Biochemist: The target is a VOC family protein from Alphaproteobacteria: MSKIYHIAVKVPDVDKAKVFYKNLFGFEELKQSKVRDHTSCHLTDGVIDLAIIQYDSEDSPEAGLSGAGPCIHHFGVEVTDLESSHKQLKEMGCEILSKPGILPIKFRSPFGVVAEISPTGYFDTKHKNG

The starting minibinder is: NRELAEMLRIRQQMRAARSDETVVELFMRFLRVQAPLLARLEANAGSATARRLLARLKEIRSRTYILHREWFGDGRDGNFGQD

Modelled complex:
């Protein structure tokens, strides 16, 4: 059975949002990084990778994929057979958003919901209690 | 363990690869070798031997995923949705 290991939330201010979640729920910060058009901070509860993403603007390439303003932007699933699942996404009418070879493989379902598939252990956050 | 050795060999081949197509093919082969081993080790996780091999699998896997990410230039710069 595939497992959800990743949730990405879009926020206006990553530094304020991460403090909010860390103080309220005690999540551990794994990493914060700036990439070309957005800043992301990865938090965890030991099971789920929670990405808090601040885009430089709503015009950033991925910012609007799940609508304008703050939202749950997408979720990620670890699959046991990446090649098979990738083929199934295409066969089931999903739009593949990621370039060839890139992980995670981001897609939009036929109903418009953005999600990702990754190989087992991709979101292995060494911060799991293990 | 034969599968762990094969996973290491594939990672070494990925380091020597010179094209996107080769890296993708080697990475898919790595995943095909990993899947049955991972399933077997998780099914026997009560065994200390299986737990030790599982820890080694996860270490090999982690470095292999990093190598793949490095090849594609941290896909966040050239790809949707690395986050």
């Amino acid at each position: 059975m595939s497992k959800i290991y990743h949730i990405a939330v879009k926020v206006p201010d990553v530094d304020k949002a991460k403090v909010f979640y860390k103080n309220l729920f005690g999540f551990e910060e794994l990493k914060q990084s700036k990439v070309r058009d957005h800043t992301s901070c990865h938090l965890t509860d030991g099971v789920i990778d929670l990405a808090i993403i601040q885009y430089d603007s709503e015009d950033s390439p991925e910012a609007g994929l799940s609508g304008a303003g703050p939202c749950i932007h997408h979720f990620g699933v670890e699959v046991t057979d990446l090649e098979s699942s990738h083929k199934q996404l295409k066969e089931m009418g999903c739009e593949i958003l990621s370039k060839p070879g890139i992980l995670p493989i981001k897609f939009r379902s036929p109903f418009g919901v953005v999600a990702e598939i990754s190989p087992t252990g991709y979101f292995d956050t060494k911060h799991k209690n293990g | 363990n034969r599968e762990l050795a094969e996973m290491l060999r594939i990672r070494q081949q990925m380091r020597a690869a010179r094209s996107d197509e080769t890296v993708v093919e080697l990475f898919m082969r790595f995943l095909r070798v990993q899947a049955p081993l991972l399933a077997r080790l998780e099914a026997n996780a009560g065994s200390a031997t299986a737990r030790r091999l599982l820890a080694r699998l996860k270490e090999i896997r982690s470095r292999t995923y990093i190598l793949h990410r490095e090849w594609f230039g941290d896909g966040r710069d050239g790809n949707f949705g690395q986050d």

All structures and outcomes here are computed predictions, not measurements.

Round one pairs Y65T with N79L. Binder Y65 lies against target P119, G121 and Y122 and hydrogen-bonds to the T120 backbone; binder N79 touches target S98 and I102. Are these worth keeping?

Structural biologist: No, predicted binding falls sharply, and no reliable pose emerges. Threonine probably cannot span tyrosine's surface, though either mutation could be responsible.

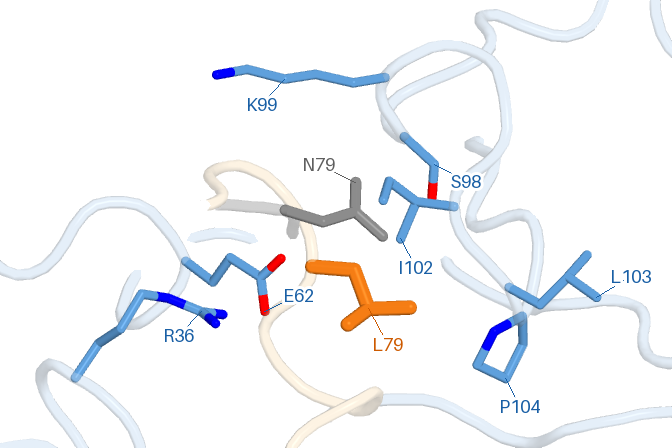
N79L near target S98 and I102, with the old side chain gray, the new orange and target residues blue. Throughout, dashed lines are the polar contacts of just the one model drawn; some don't hold up in repeat predictions, and the text doesn't count them.

Biochemist: Would A35Q with R69M make the binder better? The old residues only graze target T80 and Y122, respectively.

Structural biologist: Probably, yes; this becomes the current lead. In a shifted pose, binder Q35 reaches target D81 and binder M69 meets target Y122. Glutamine adds reach and methionine suits an aromatic neighbor, so either may help.

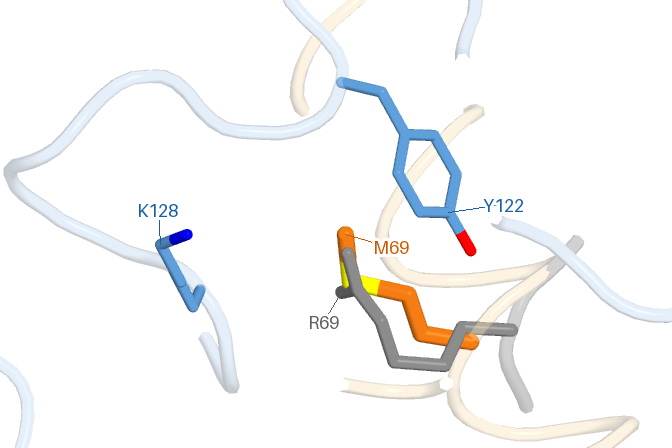
R69M with target Y122 and K128.

Biochemist: Do Y65Q, G78E and Q82R improve sticking? Binder Y65 retains its contacts, G78 has no stable partner, and Q82 brushes target L103 and P104.

Structural biologist: No, modelled binding is far worse, with no dependable pose. Losing the Y65 ring is again a suspect, but the loop changed too.

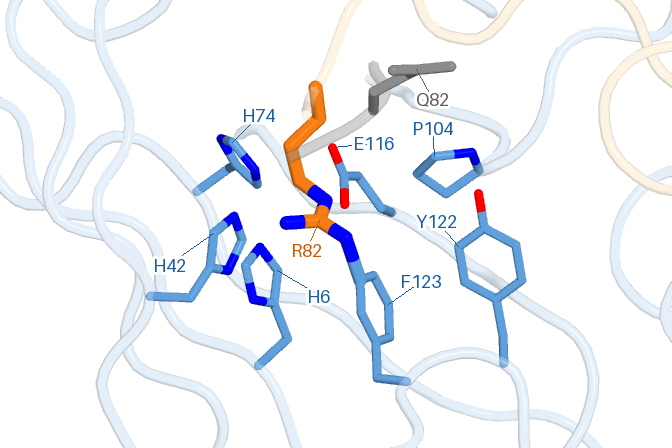
Q82R near target H74, P104 and E116.

Biochemist: What is the impact of R61H, D74F and G81L? Binder R61 hydrogen-bonds to the target's T120 backbone, while D74 skims target V35 and G81 skims L103 and P104.

Structural biologist: Predicted strength drops greatly. The binder docks differently, with H61 against target Y122 and D124. The new greasy loop residues find almost nothing to bury against, which may contribute.

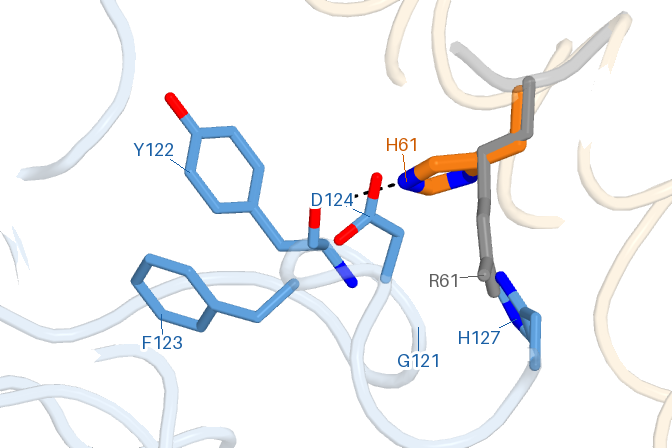
R61H near target Y122 and D124, with the old binder overlaid on the new pose.

Biochemist: Do H68W and N79Q improve or worsen things? Binder H68 touches target L103 and hydrogen-bonds to Y122 and the G101 backbone; binder N79 now lacks a steady partner.

Structural biologist: They worsen predicted binding severely. Binder W68 touches target G101 and L103 without those hydrogen bonds, and binder Q79 meets target S33. Tryptophan may fit histidine's polar niche poorly.

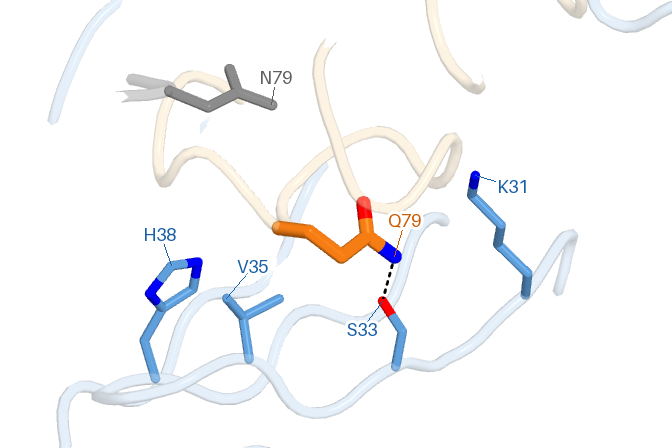
N79Q near target S33 and V35, with the old binder overlaid on the new pose.

Biochemist: Binder L31 rests against target L82 and P119. Would L31Y be worth adopting?

Structural biologist: No, computed binding declines steeply. Tyrosine adds hydrogen bonds to the target's T80 and L82 backbones, but the pose shifts and binder M28, Q35 and F72 lose contacts. The ring seems too bulky.

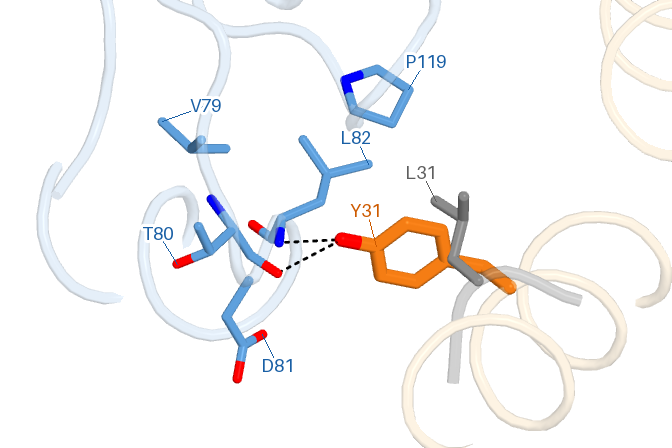
L31Y with target T80, L82 and P119.

Biochemist: Binder F27 nestles against target L103, P119 and Y122. Would F27V be an improvement?

Structural biologist: Probably not; it looks worse. Valine only just reaches target L103, apparently leaving this hydrophobic patch underfilled.

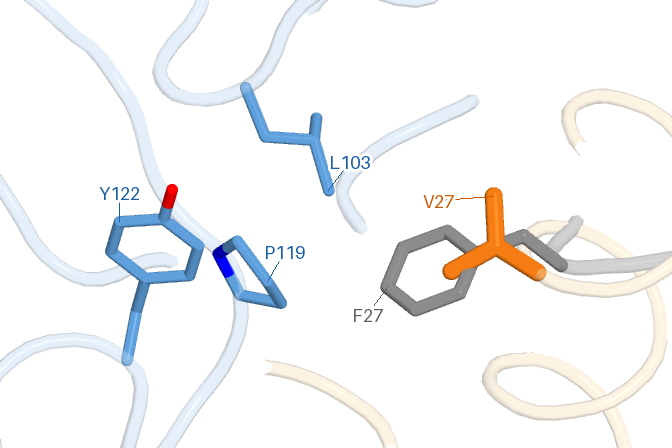
F27V with target L103, P119 and Y122.

Biochemist: Does L31G, removing the leucine beside target L82 and P119, help it stick?

Structural biologist: No, predicted binding stays roughly level, so the current lead stands. Glycine makes no lasting contact, but binder F27 picks up target L82, and binder R61 and Y65 settle against target T120, perhaps compensating.

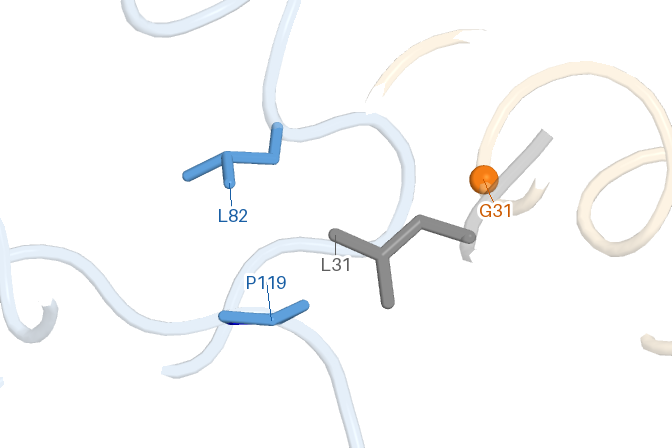
L31G with target L82 and P119.

Biochemist: What do L31I and Y65N do together? The leucine touches target L82 and P119, and the tyrosine runs along target P119 to Y122.

Structural biologist: Expected strength decreases sharply. Binder I31 keeps only target P119; binder N65 touches target Y122 and bonds to the G121 backbone. Binder H68 loses its bond to target G101. Since even glycine is tolerated at 31, I suspect Y65N, though isoleucine's branching could matter.

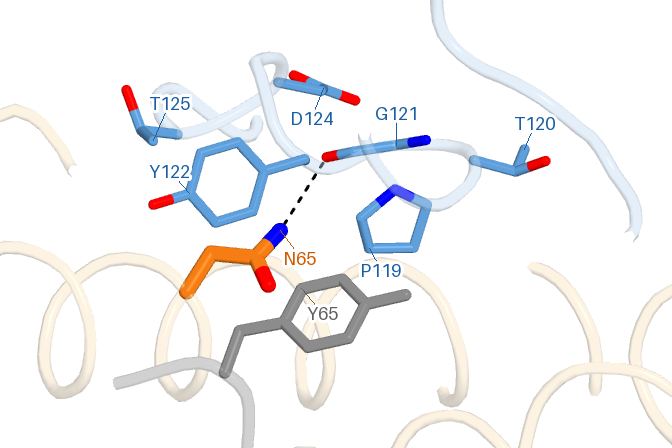
Y65N with target T120, G121 and Y122.

Biochemist: Better or worse with R32N, H68W and M69W? Binder R32 salt-bridges target E83, H68 bonds to target G101 and Y122, and M69 leans on that tyrosine.

Structural biologist: Far worse, by prediction. Binder W69 gains target T125 and K126, but the salt bridge and both histidine hydrogen bonds disappear. The extra surface apparently cannot offset those losses.

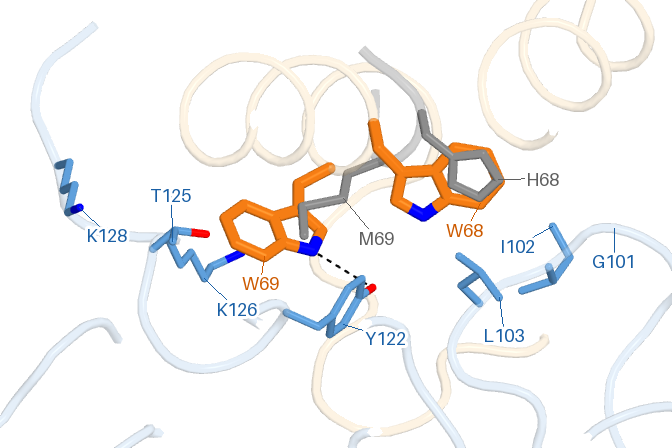
H68W and M69W with target L103, Y122, T125 and K126.

Biochemist: Binder N79 has no regular partner. Would N79E be worth keeping?

Structural biologist: Not especially; modelled binding barely changes. Glutamate only brushes target E62 and K99, probably remaining too exposed to matter.

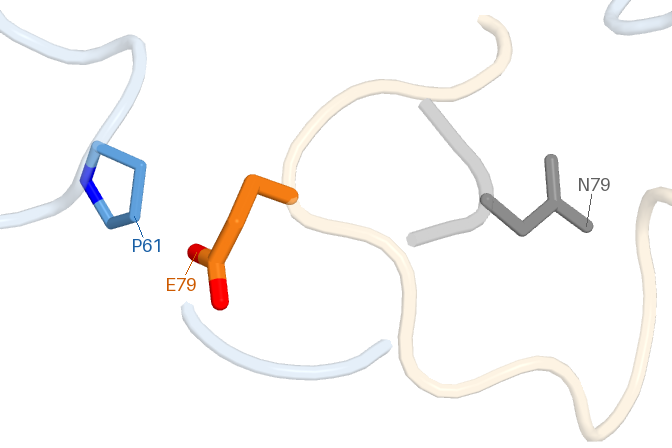
N79E near target P61, with the old binder overlaid on the new pose.

Biochemist: Binder F72 contacts target G101 and I102. Would F72Y make it better?

Structural biologist: Probably not; the prediction is worse. Tyrosine touches the same residues, so the contacts don't explain the decline.

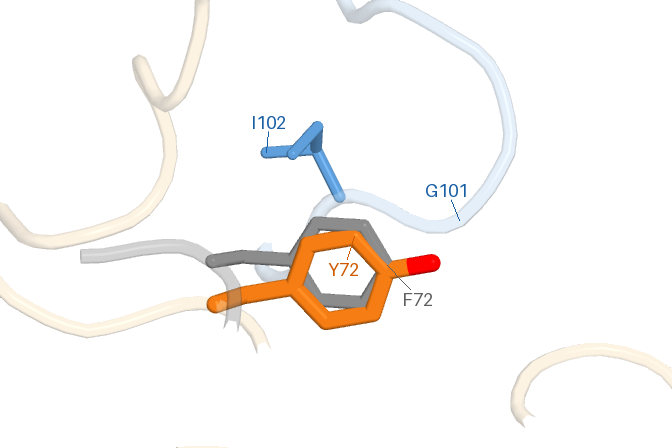
F72Y with target G101 and I102.

Biochemist: Do Q35R and D83N tighten the grip? Binder Q35 touches target D81; binder D83 hydrogen-bonds to target S40 and H42 and, through its backbone, H74.

Structural biologist: No, predicted binding is about unchanged, and neither is kept. Binder R35 forms a salt bridge with target D81, while binder N83 makes only backbone bonds, to target H6 and H74. Gain and loss may cancel.

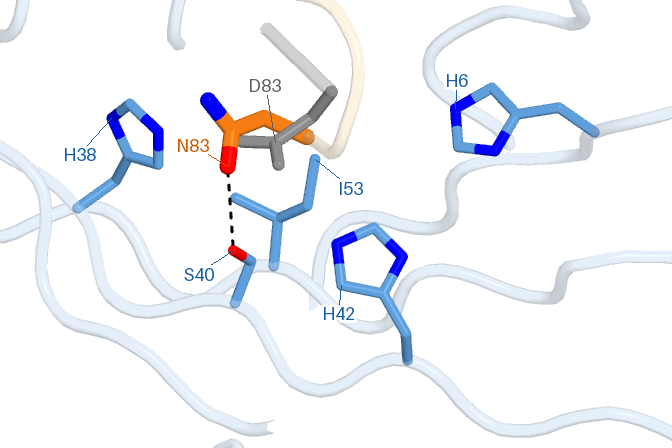
D83N with target H6, S40 and H42.

Biochemist: Binder F80 hardly touches target E62. What effect has F80Y?

Structural biologist: Computed strength is essentially unaffected. Tyrosine hydrogen-bonds to target R36 and meets D37, P61 and E62, but such polar contacts may merely replace water.

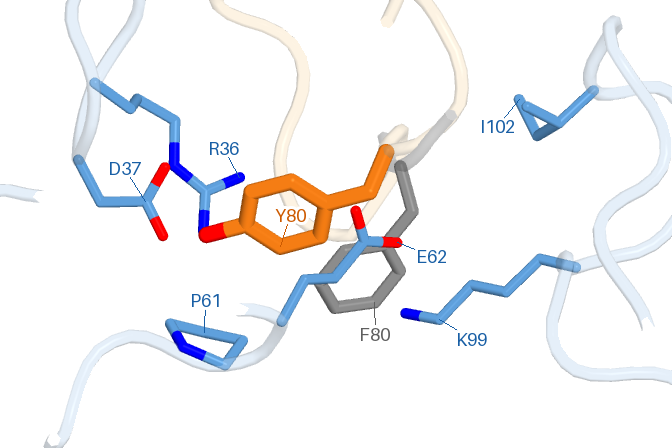
F80Y with target R36, D37, P61 and E62.

Biochemist: Does F27Y, at the ring touching target L103, P119 and Y122, help or hurt?

Structural biologist: It hurts predicted binding badly. The binder adopts another pose, where Y27 bonds to the target's Y122 backbone and leaves L103 and P119. That greasy patch seemingly disfavors a hydroxyl.

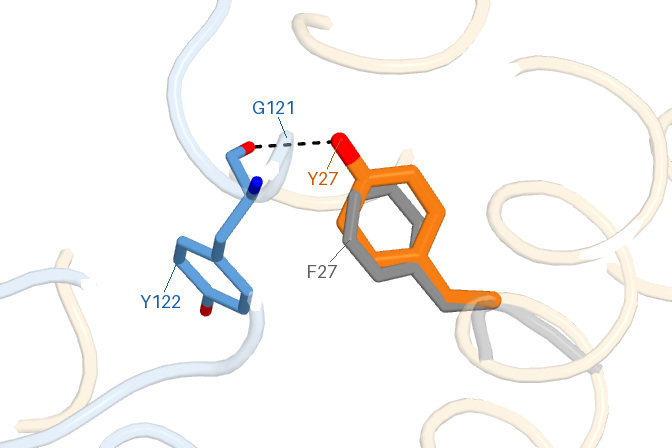
F27Y near target G121 and Y122, with the old binder overlaid on the new pose.

Biochemist: Are L31R, R76Y and N79S worth adopting? Binder L31 adjoins target L82 and P119; the other two have no consistent partners.

Structural biologist: No, modelled binding declines heavily. In a different pose, binder R31 pairs with target E83, Y76 touches target K99 and I102, and S79 stays free. A long, charged residue may disrupt leucine's hydrophobic site.

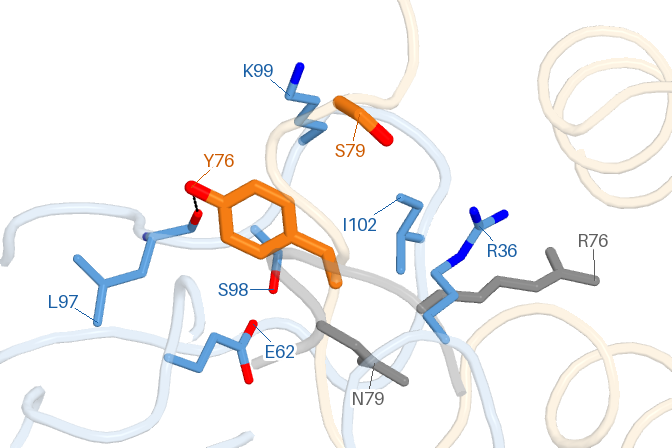
R76Y and N79S near target E62, K99 and I102, with the old binder overlaid on the new pose.

Biochemist: Would Q35A with R61W do better? Binder Q35 contacts target D81, and R61 bonds to the target's T120 backbone.

Structural biologist: Probably not; it looks far worse, and the binder cannot be placed reliably. The starting design docked with A35, so tryptophan's bulk is the likelier problem.

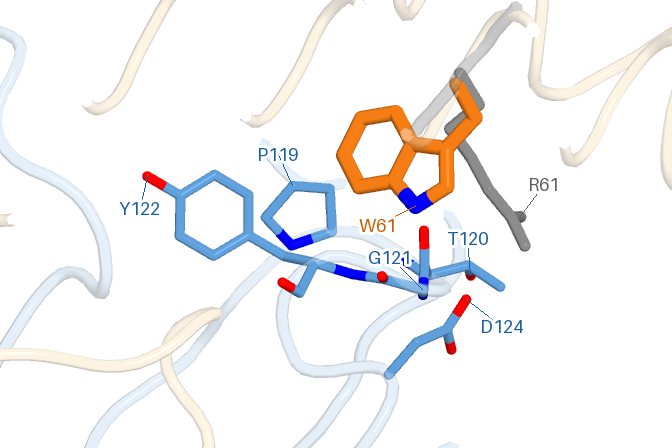
R61W near target T120 and Y122, with the variant overlaid on the earlier pose.

Biochemist: Does F72Q, replacing the ring beside target G101 and I102, make it stick better?

Structural biologist: Yes, predicted binding improves, giving a new current lead. Glutamine keeps target I102 and hydrogen-bonds to Y122 and the L103 backbone, while binder W71 moves against target G101 and I102. A flexible amide apparently reaches polar partners that neither ring does.

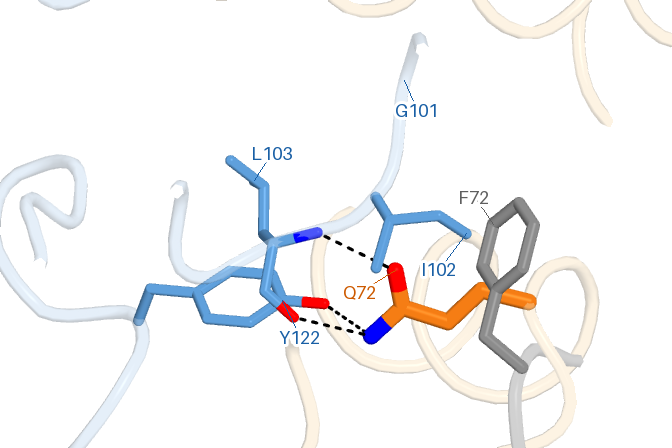
F72Q with target I102, L103 and Y122.

Biochemist: Do R61S, N79V and F80W improve or worsen it? Binder R61 touches and bonds to target T120, N79 grazes target I102, and F80 lies against target P61 and E62.

Structural biologist: They improve predicted binding and are all kept. Binder S61 loses steady contact, V79 brushes target R36, and W80 rests on target K126, whose long chain suits an aromatic face. Binder Q35 gains a bond to the target's L82 backbone. No mutation can be credited alone.

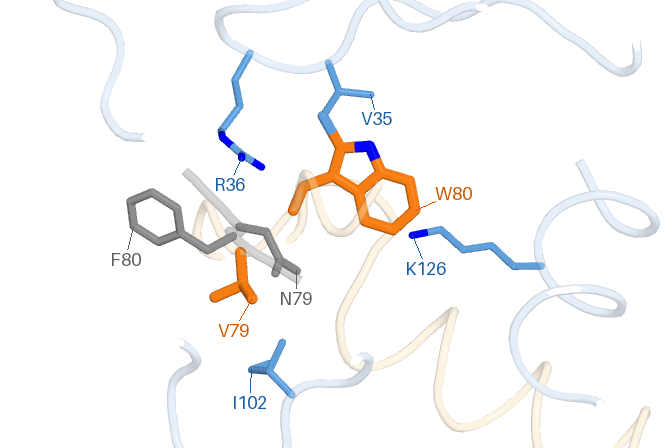
F80W and N79V near target R36 and K126, with the old binder overlaid on the new pose.

Biochemist: Which design is best overall?

Structural biologist: That one, carrying A35Q, R61S, R69M, F72Q, N79V and F80W. It is predicted to bind far better than the start: NRELAEMLRIRQQMRAARSDETVVELFMRFLRVQQPLLARLEANAGSATARRLLARLKEISSRTYILHMEWQGDGRDGVWGQD

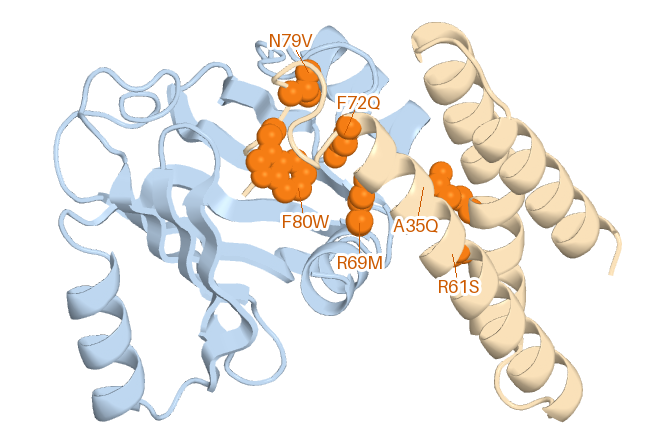
The final complex, with the target pale blue, the binder pale orange and changed side chains as orange spheres.

Biochemist: What does this target want from a binder?

Structural biologist: The predictions favor a hydrophobic center with well-placed hydrogen bonds around target G101 to L103 and P119 to Y122. Binder position 27 prefers phenylalanine to valine or tyrosine, and 72 prefers glutamine to either ring tried. Y65 and H68 look worth preserving, though they were only changed alongside other mutations.

The best model also places binder M69 against target Y122, Q35 by target D81 and L82, R32 with target E83, W80 on target K126, and D83 among the target's histidines, although their separate contributions are unresolved. Avoid large or charged residues at binder 31, and be wary of rings at 61. Added contacts alone are no guide, especially when they displace existing ones.